Shaping a minibinder for a DUF5675 domain-containing protein

Our target is a DUF5675 domain-containing protein, with this sequence: MIRDEIHSGCILSTLTVKGATFQILERPWLDNRPKVSCIPAGVYEATFLERSSSGKYKNVYWLQDVPDRTGILIHNGNIVTHTQGCLLIGDRRGWLSGKPAVLNSRSALHVFTELLNREPLRLTIQGEH

Our starting design is an 83-residue minibinder: MSEDDKELIEFFESFGITEEFIEENPEMLEFAREALEEAKSGDDDVSDDYLEQLADAILYPYYDLDDEEFDRFTREFKRFIRQ

A model of the two together, with the target as the first chain:
């Protein structure tokens, strides 16, 4: 996962897995502060969850051992207000209501989880932080 | 509340989305109002793709729909906006 489009209000990234490409939207970097910041760059193990611990999200990936963060998921969502630090997945980038967005998020999450056969993954996040 | 807001809430409720859930997720109405405003402008540029992406964003916080119900929501949303 490469953070390659930096906005003041969000970060857009290219995620490549098994020859397929996905788009990721995150919050901007704000010193890893909970609820407002993206997570640090690094290597993370992630496991498939049929339902998040809160019960709110279905069929997601849960990132392990994120420094000073809990409940960091790859889940559906389109714009920065849909995340408090989680990774929002889509199949392309675009604009919704004048905001940078990832598109087809519900479908892209399904394609992503099926491509991985719901198996654990190792996610490398590269970028300035 | 406006007549447009009442119609939007009734539309959402037909899919099991309660008024209380909408109040907790105010962006759902904001996206739907934007679509109505674009359609009212007399501008013929409101594309199917844009409305489909708004539907995806509207349903972001609502996870109880299966894929068939999600597709039906998207079709009915486009029809509702363009009527």
């Amino acid at each position: 996962m490469i953070r390659d489009e930096i906005h003041s209000g969000c970060i857009l990234s290219t995620l490549t897995v098994k020859g397929a490409t996905f788009q990721i939207l995150e919050r901007p970097w704000l010193d890893n502060r909970p609820k407002v910041s993206c997570i640090p760059a690094g290597v993370y193990e992630a496991t498939f969850l049929e339902r998040s611990s809160s019960g709110k999200y279905k069929n997601v990936y849960w990132l392990q051992d994120v420094p000073d963060r809990t409940g960091i998921l790859i889940h559906n969502g389109n714009i920065v207000t849909h995340t408090q630090g989680c990774l929002l997945i889509g199949d392309r980038r675009g604009w919704l209501s004048g905001k940078p967005a990832v598109l087809n998020s519900r479908s892209a999450l399904h394609v992503f989880t099926e491509l991985l056969n719901r198996e654990p993954l190792r996610l490398t996040i590269q970028g300035e932080h | 509340m406006s007549e447009d807001d009442k119609e939007l809430i009734e539309f959402f409720e037909s899919f099991g989305i309660t008024e209380e859930f909408i109040e907790e997720n105010p962006e759902m109405l904001e996206f739907a109002r934007e679509a109505l405003e674009e359609a009212k402008s007399g501008d013929d540029d409101v594309s199917d793709d844009y409305l489909e992406q708004l539907a995806d964003a509207i349903l972001y916080p609502y996870y109880d729909l299966d894929d068939e119900e999600f597709d039906r929501f998207t079709r009915e949303f486009k029809r509702f906006i363009r009527q």

The site combines exposed hydrophobic residues on the target (I79, L96 and L103), a polar stretch around N78 and H82, and basic residues including K56, R92 and R106. The binder meets it with its third, fourth and fifth helices and the loop joining the last two. All the structures and binding effects here are computed, not measured. We compare each candidate with the baseline, the best design so far.

We begin with D27 replacing E27 and a proline entering the loop, E27D and Y63P: predicted binding improves over the baseline. In helix 3, the shorter acid keeps its hydrogen bond to target T81 but loses the one to H82. P63 retains the backbone bond to target K58, and binder Y60 now lies against target K56 and Y57. Proline may steady the loop, though we cannot separate the two changes. Both carry forward.

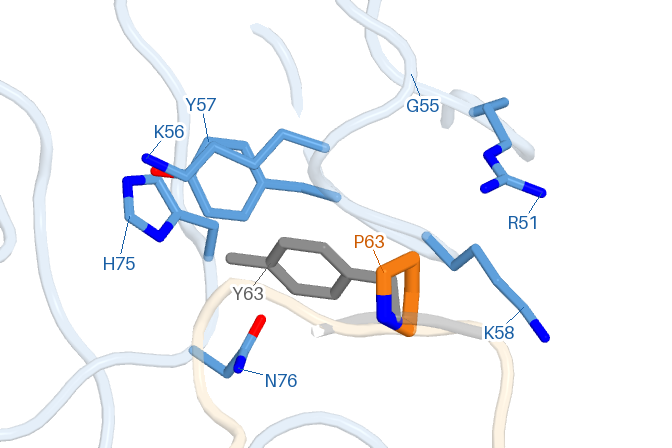
Y63P near target K56, Y57 and K58, with the old side chain gray, the new one orange and target residues blue. In every panel, a dashed line is a polar contact in that particular model; the description keeps to bonds found in a majority of the models.

Next the binder is modified through D64F and F70M, and its predicted affinity falls. Phenylalanine cannot replace the loop's salt bridge from D64 to target R51. In helix 5, M70 still rests against target R106, but binder D56 loses its hydrogen bonds to the backbone of target S105 and R106.

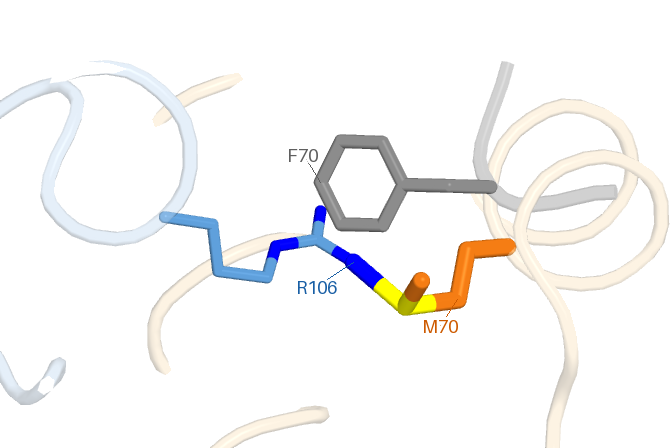
F70M beside target R106.

With D27H, Y50F and D64N, the modelled interaction is severely undermined. No reliable bound structure emerges, so we can only reason from the old contacts. F50, in helix 4, lacks the hydroxyl suited to bonding with the backbone of target S97, and N64 lacks the charge that paired with target R51.

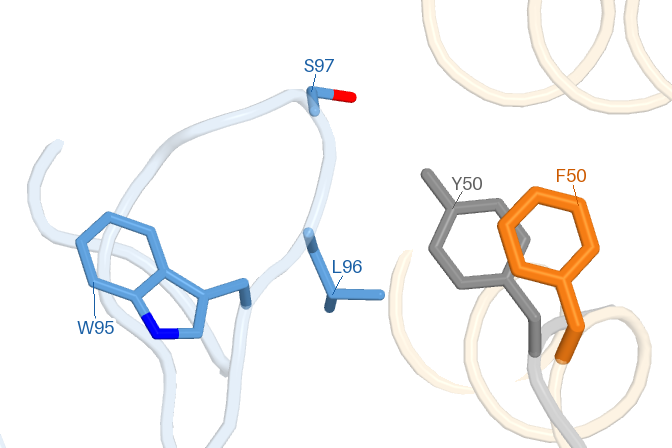
Y50F near target W95, L96 and S97.

The F31H, Q53R, Y60R and F70H variant loses a great deal of predicted affinity, and its placement is uncertain. The baseline's aromatic rings cover target I79, H82 and R106, while its Q53 hydrogen-bonds to target N104. More polar replacements for the rings, and extra positive charge facing a basic site, may both be costly.

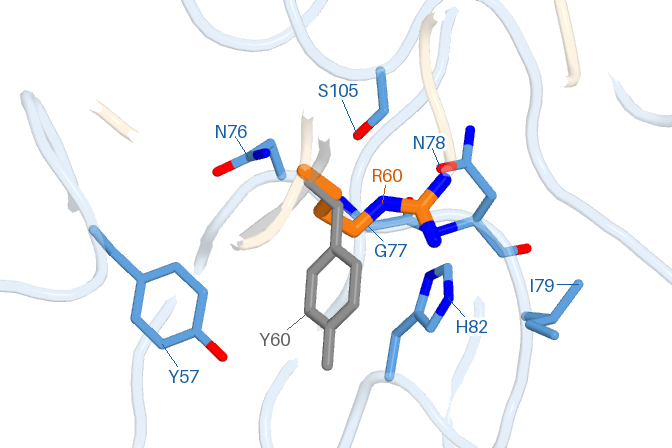
Y60R, laid onto the earlier design's pose, near target Y57, N76, G77 and H82.

Now D27P, F31W, Y60N and D66E: predicted binding deteriorates sharply, with no dependable model of the complex. Proline cannot offer D27's side-chain bond to target T81, and asparagine is too small to span target K56, Y57, G77 and H82 as Y60 does. The bulkier W31 is another suspect, whereas D66 only grazed the target.

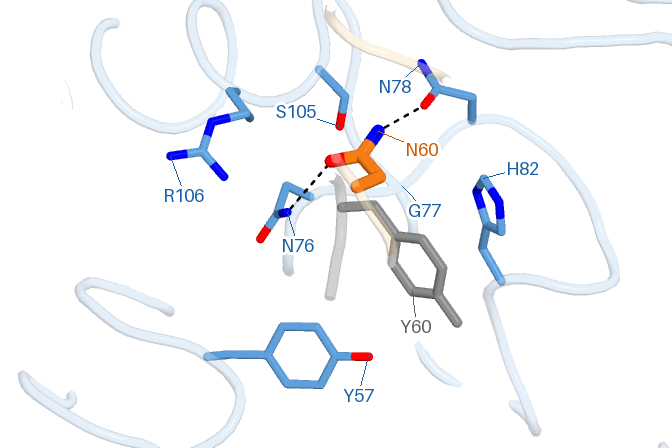
Y60N near target Y57, N76, G77 and H82.

The changes F31L, Y60L, P61Y and D66G lower the predicted affinity. L31 loses target I79 and only brushes H82 and S97. L60 touches target N76 and H82 but gives up K56, Y57 and G77. Y61 meets target K56 as proline did, and position 66 stays marginal. Leucine seems to cover less of these surfaces than a ring does.

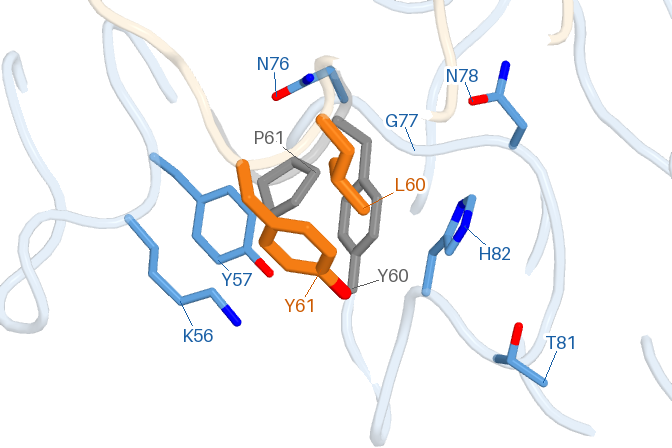
Y60L and P61Y near target K56, Y57, N76 and H82.

Due to D27H, Y50R and A57P, the computed interaction is badly weakened, and the binder cannot be placed with confidence. Y50 lay against target L96, and A57 against target N78. Arginine is a poor match for leucine, and proline may distort the end of helix 4, but these are inferences.

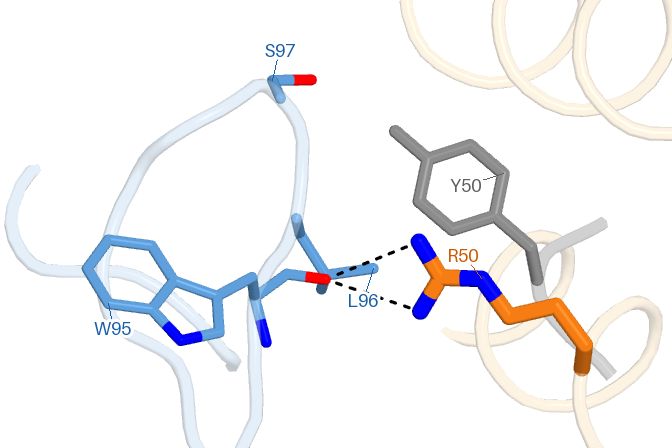
Y50R near target W95, L96 and S97.

The Y60W, P61N and D66S variant gains substantially in predicted affinity. W60 keeps the backbone bond to target N76, lies against G77 and H82, and adds a hydrogen bond to H82. It leaves target K56 and Y57, but N61 now hydrogen-bonds to K56, where proline only touched it. S66 remains peripheral, and binder F31 reaches target L96. A broad ring with a polar neighbor appears to suit this patch, although neither change is tested alone. All three enter the baseline.

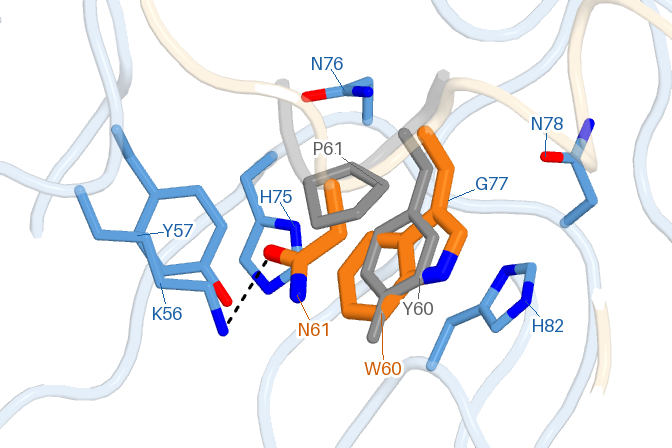
Y60W and P61N near target K56, N76, G77 and H82.

Then E34R, D56L and F70W: predicted binding drops far below the baseline. R34 still contacts target S97, and W70 still contacts target R106. But D56, in helix 4, hydrogen-bonded to target N78 and the backbone of S105 and R106, and leucine's side chain can do none of that. The binder's loop also loses bonds to target R51, K56 and R106. Losing the aspartate is a likely contributor.

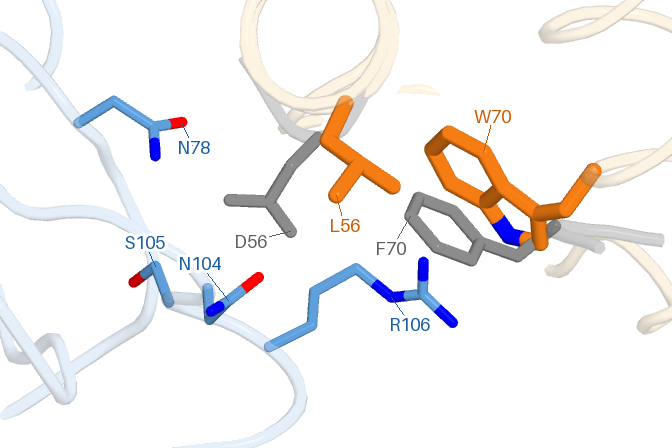
D56L and F70W near target N78, N104, S105 and R106.

When the binder is modified through K40R and D44P, its predicted affinity holds about steady. Neither position, in helix 3 or the following loop, engages the target consistently before or after. Binder D56 picks up a contact with target S105, but we keep the existing baseline.

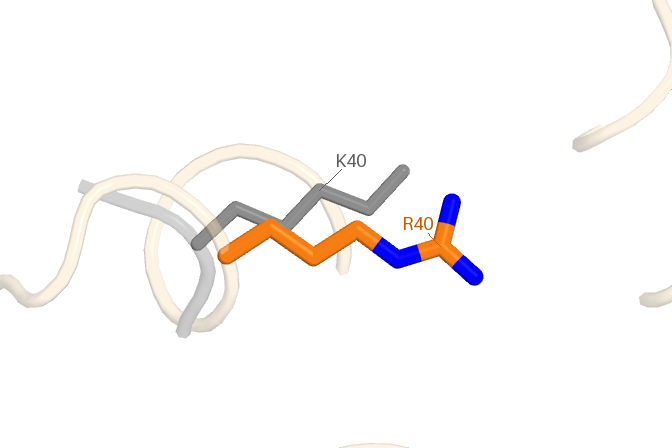
K40R, with no target residue close enough to be drawn.

With D27L and E34Q, the predicted interaction is greatly undermined, and no trustworthy pose is found. These helix 3 acids hydrogen-bonded to target T81 and S97, respectively. Leucine cannot make such a bond. Glutamine can, but lacks the negative charge, which may matter on this basic target.

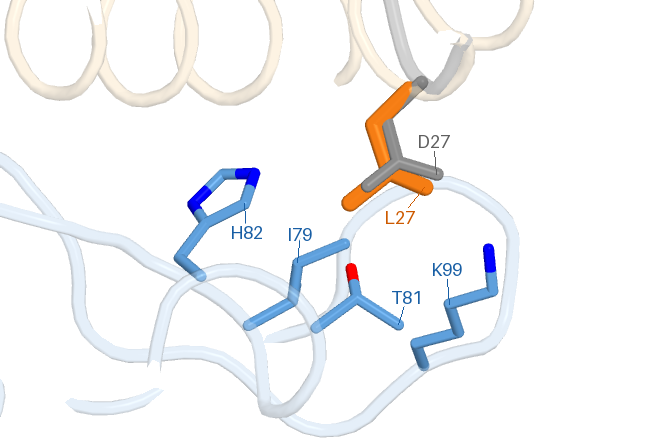
D27L, laid onto the earlier design's pose, near target I79, T81, H82 and K99.

The F31Y, Q53W and W60V variant loses much of its predicted affinity, leaving the binding mode unresolved. Valine has neither W60's breadth nor its side-chain donor for target H82. W53 replaces the amide that suited target N104, and Y31 brings a hydroxyl toward target I79 and L96. Any of these could contribute.

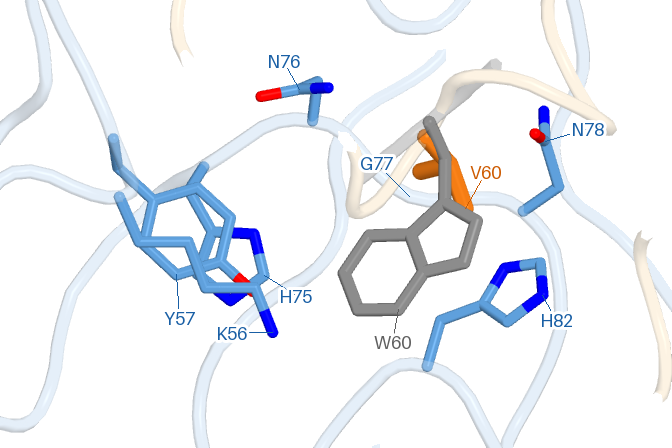
W60V near target N76, G77 and H82.

Now Y50E, Q53M and F70V: predicted binding deteriorates markedly. E50 lets go of target L96 and S97. M53 stays against target L103 but loses the hydrogen bonds to N104, which suggests that a hydrophobic chain does only part of glutamine's job. V70 scarcely reaches target R106, and binder D67 loses its salt bridge to that arginine.

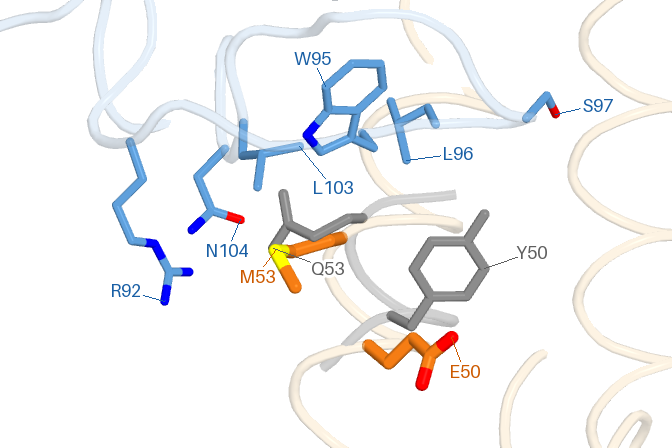
Q53M and Y50E near target L96, S97, L103 and N104.

Through D49S and D64Q, the binder's predicted affinity falls. D49, in helix 4, formed a salt bridge with target R92, and D64 formed one with target R51. Neither neutral replacement keeps a lasting contact. With the other contacts preserved, the lost charge pairing is the natural explanation, though we cannot divide it between the positions.

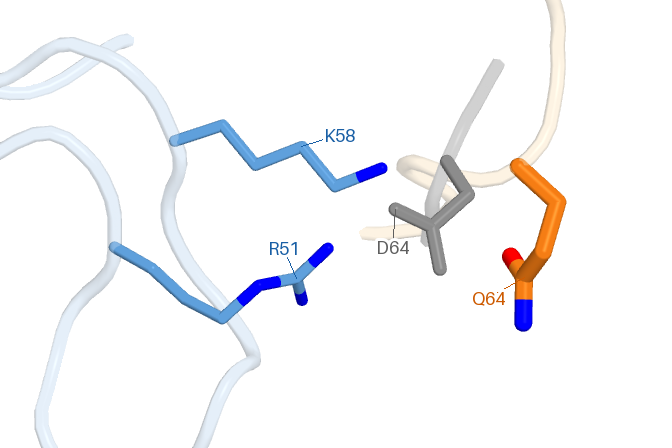
D64Q near target R51 and K58.

Due to F21E, W60H, D64E and L65I, the modelled interaction is weakened. H60 keeps the bonds to target N76 and H82, but the smaller ring loses G77. E64 preserves the salt bridge to target R51 and touches K58, while I65 keeps the backbone bond to target R106. Position 21, in helix 2, is off the interface, so a charge there might act through the fold. The contacts alone do not settle the cause.

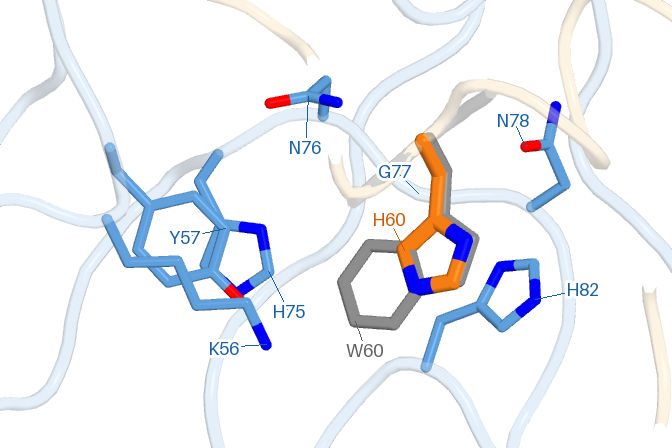
W60H near target N76, G77 and H82.

The E30K and D49E variant loses predicted affinity. In helix 3, E30 formed a salt bridge with target K99, and K30 puts a like charge beside it. E49 is still acidic, yet hardly meets target R92, so length seems to matter here as well as charge. Binder N61 also loses its bond to target K56.

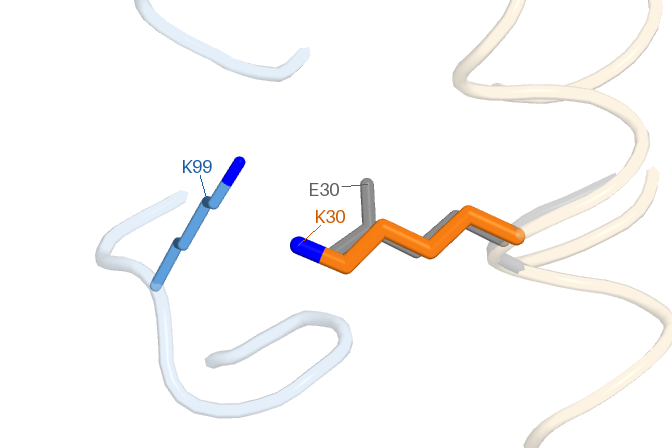
E30K beside target K99.

Next, Y50W, Q53M and F70I: predicted binding falls far behind the baseline, without a convincing bound arrangement. Methionine again removes the amide that bonded to target N104. Tryptophan changes the shape and hydrogen bonding offered to target L96 and S97, and isoleucine takes the flat ring away from target R106.

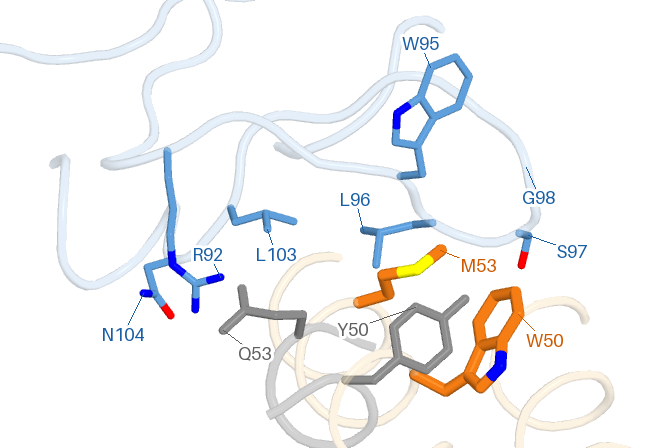
Q53M and Y50W, laid onto the earlier design's pose, near target L96, S97, L103 and N104.

It is through L8F, E23R, E34D and L65I that the binder is next modified, and its predicted affinity rises. D34 touches and hydrogen-bonds to target S97 as glutamate did, and I65 retains the backbone bond to target R106. Positions 8 and 23, in the first two helices, make no persistent contact with the target. The contacts do not explain the gain, and all four changes are kept together.

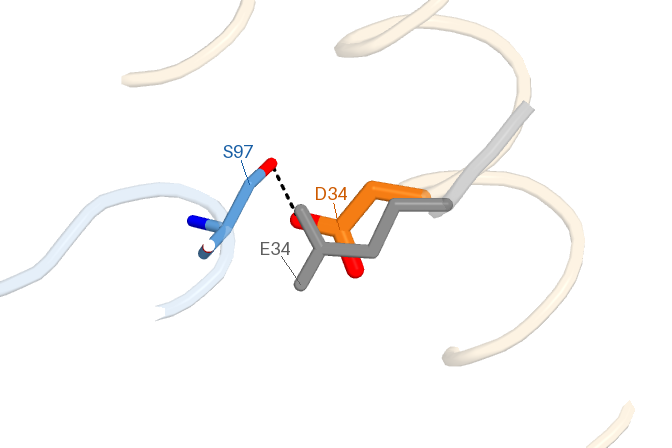
E34D beside target S97.

That gives us the best design overall, predicted to bind far better than the start, with a confidently modelled interface. It carries L8F, E23R, E27D, E34D, Y60W, P61N, Y63P, L65I and D66S: MSEDDKEFIEFFESFGITEEFIRENPDMLEFARDALEEAKSGDDDVSDDYLEQLADAILWNYPDISDEEFDRFTREFKRFIRQ

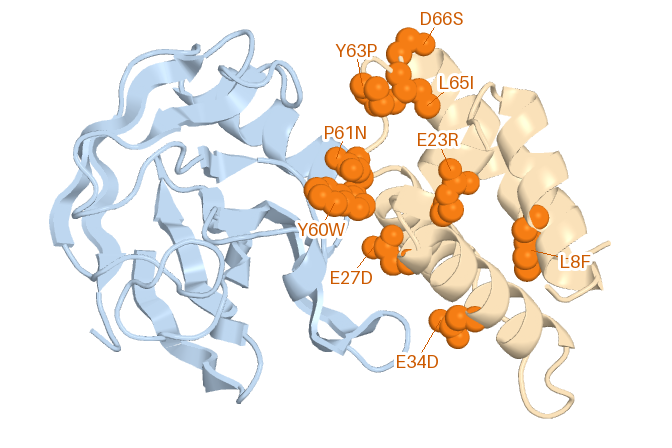
The whole final complex, with the target pale blue, the binder pale orange and side chains that differ from the start as orange spheres.

So what does this target want? Since the changes came in groups, each preference is an inference. The predictions favor aromatic side chains at the center of the interface: binder F31 against target I79 and L96, Y50 against target L96 and S97, and F70 against target R106. At binder position 60 they favor tryptophan, which covers target G77 and bonds to H82, with N61 alongside to reach target K56.

They also favor well-matched polar groups: binder Q53 for target N104, D56 for target N78 and the backbone of S105 and R106, and short acids at 27 and 34 for the target's T81–H82 stretch and S97. Further acids answer the target's positive charges, with binder E30 facing K99, D49 facing R92, D64 facing R51 and K58, and D67 facing R106. What the predictions advise against is neutralizing or reversing those charges, shrinking the aromatic rings, and trading hydrogen-bonding side chains for purely hydrophobic ones.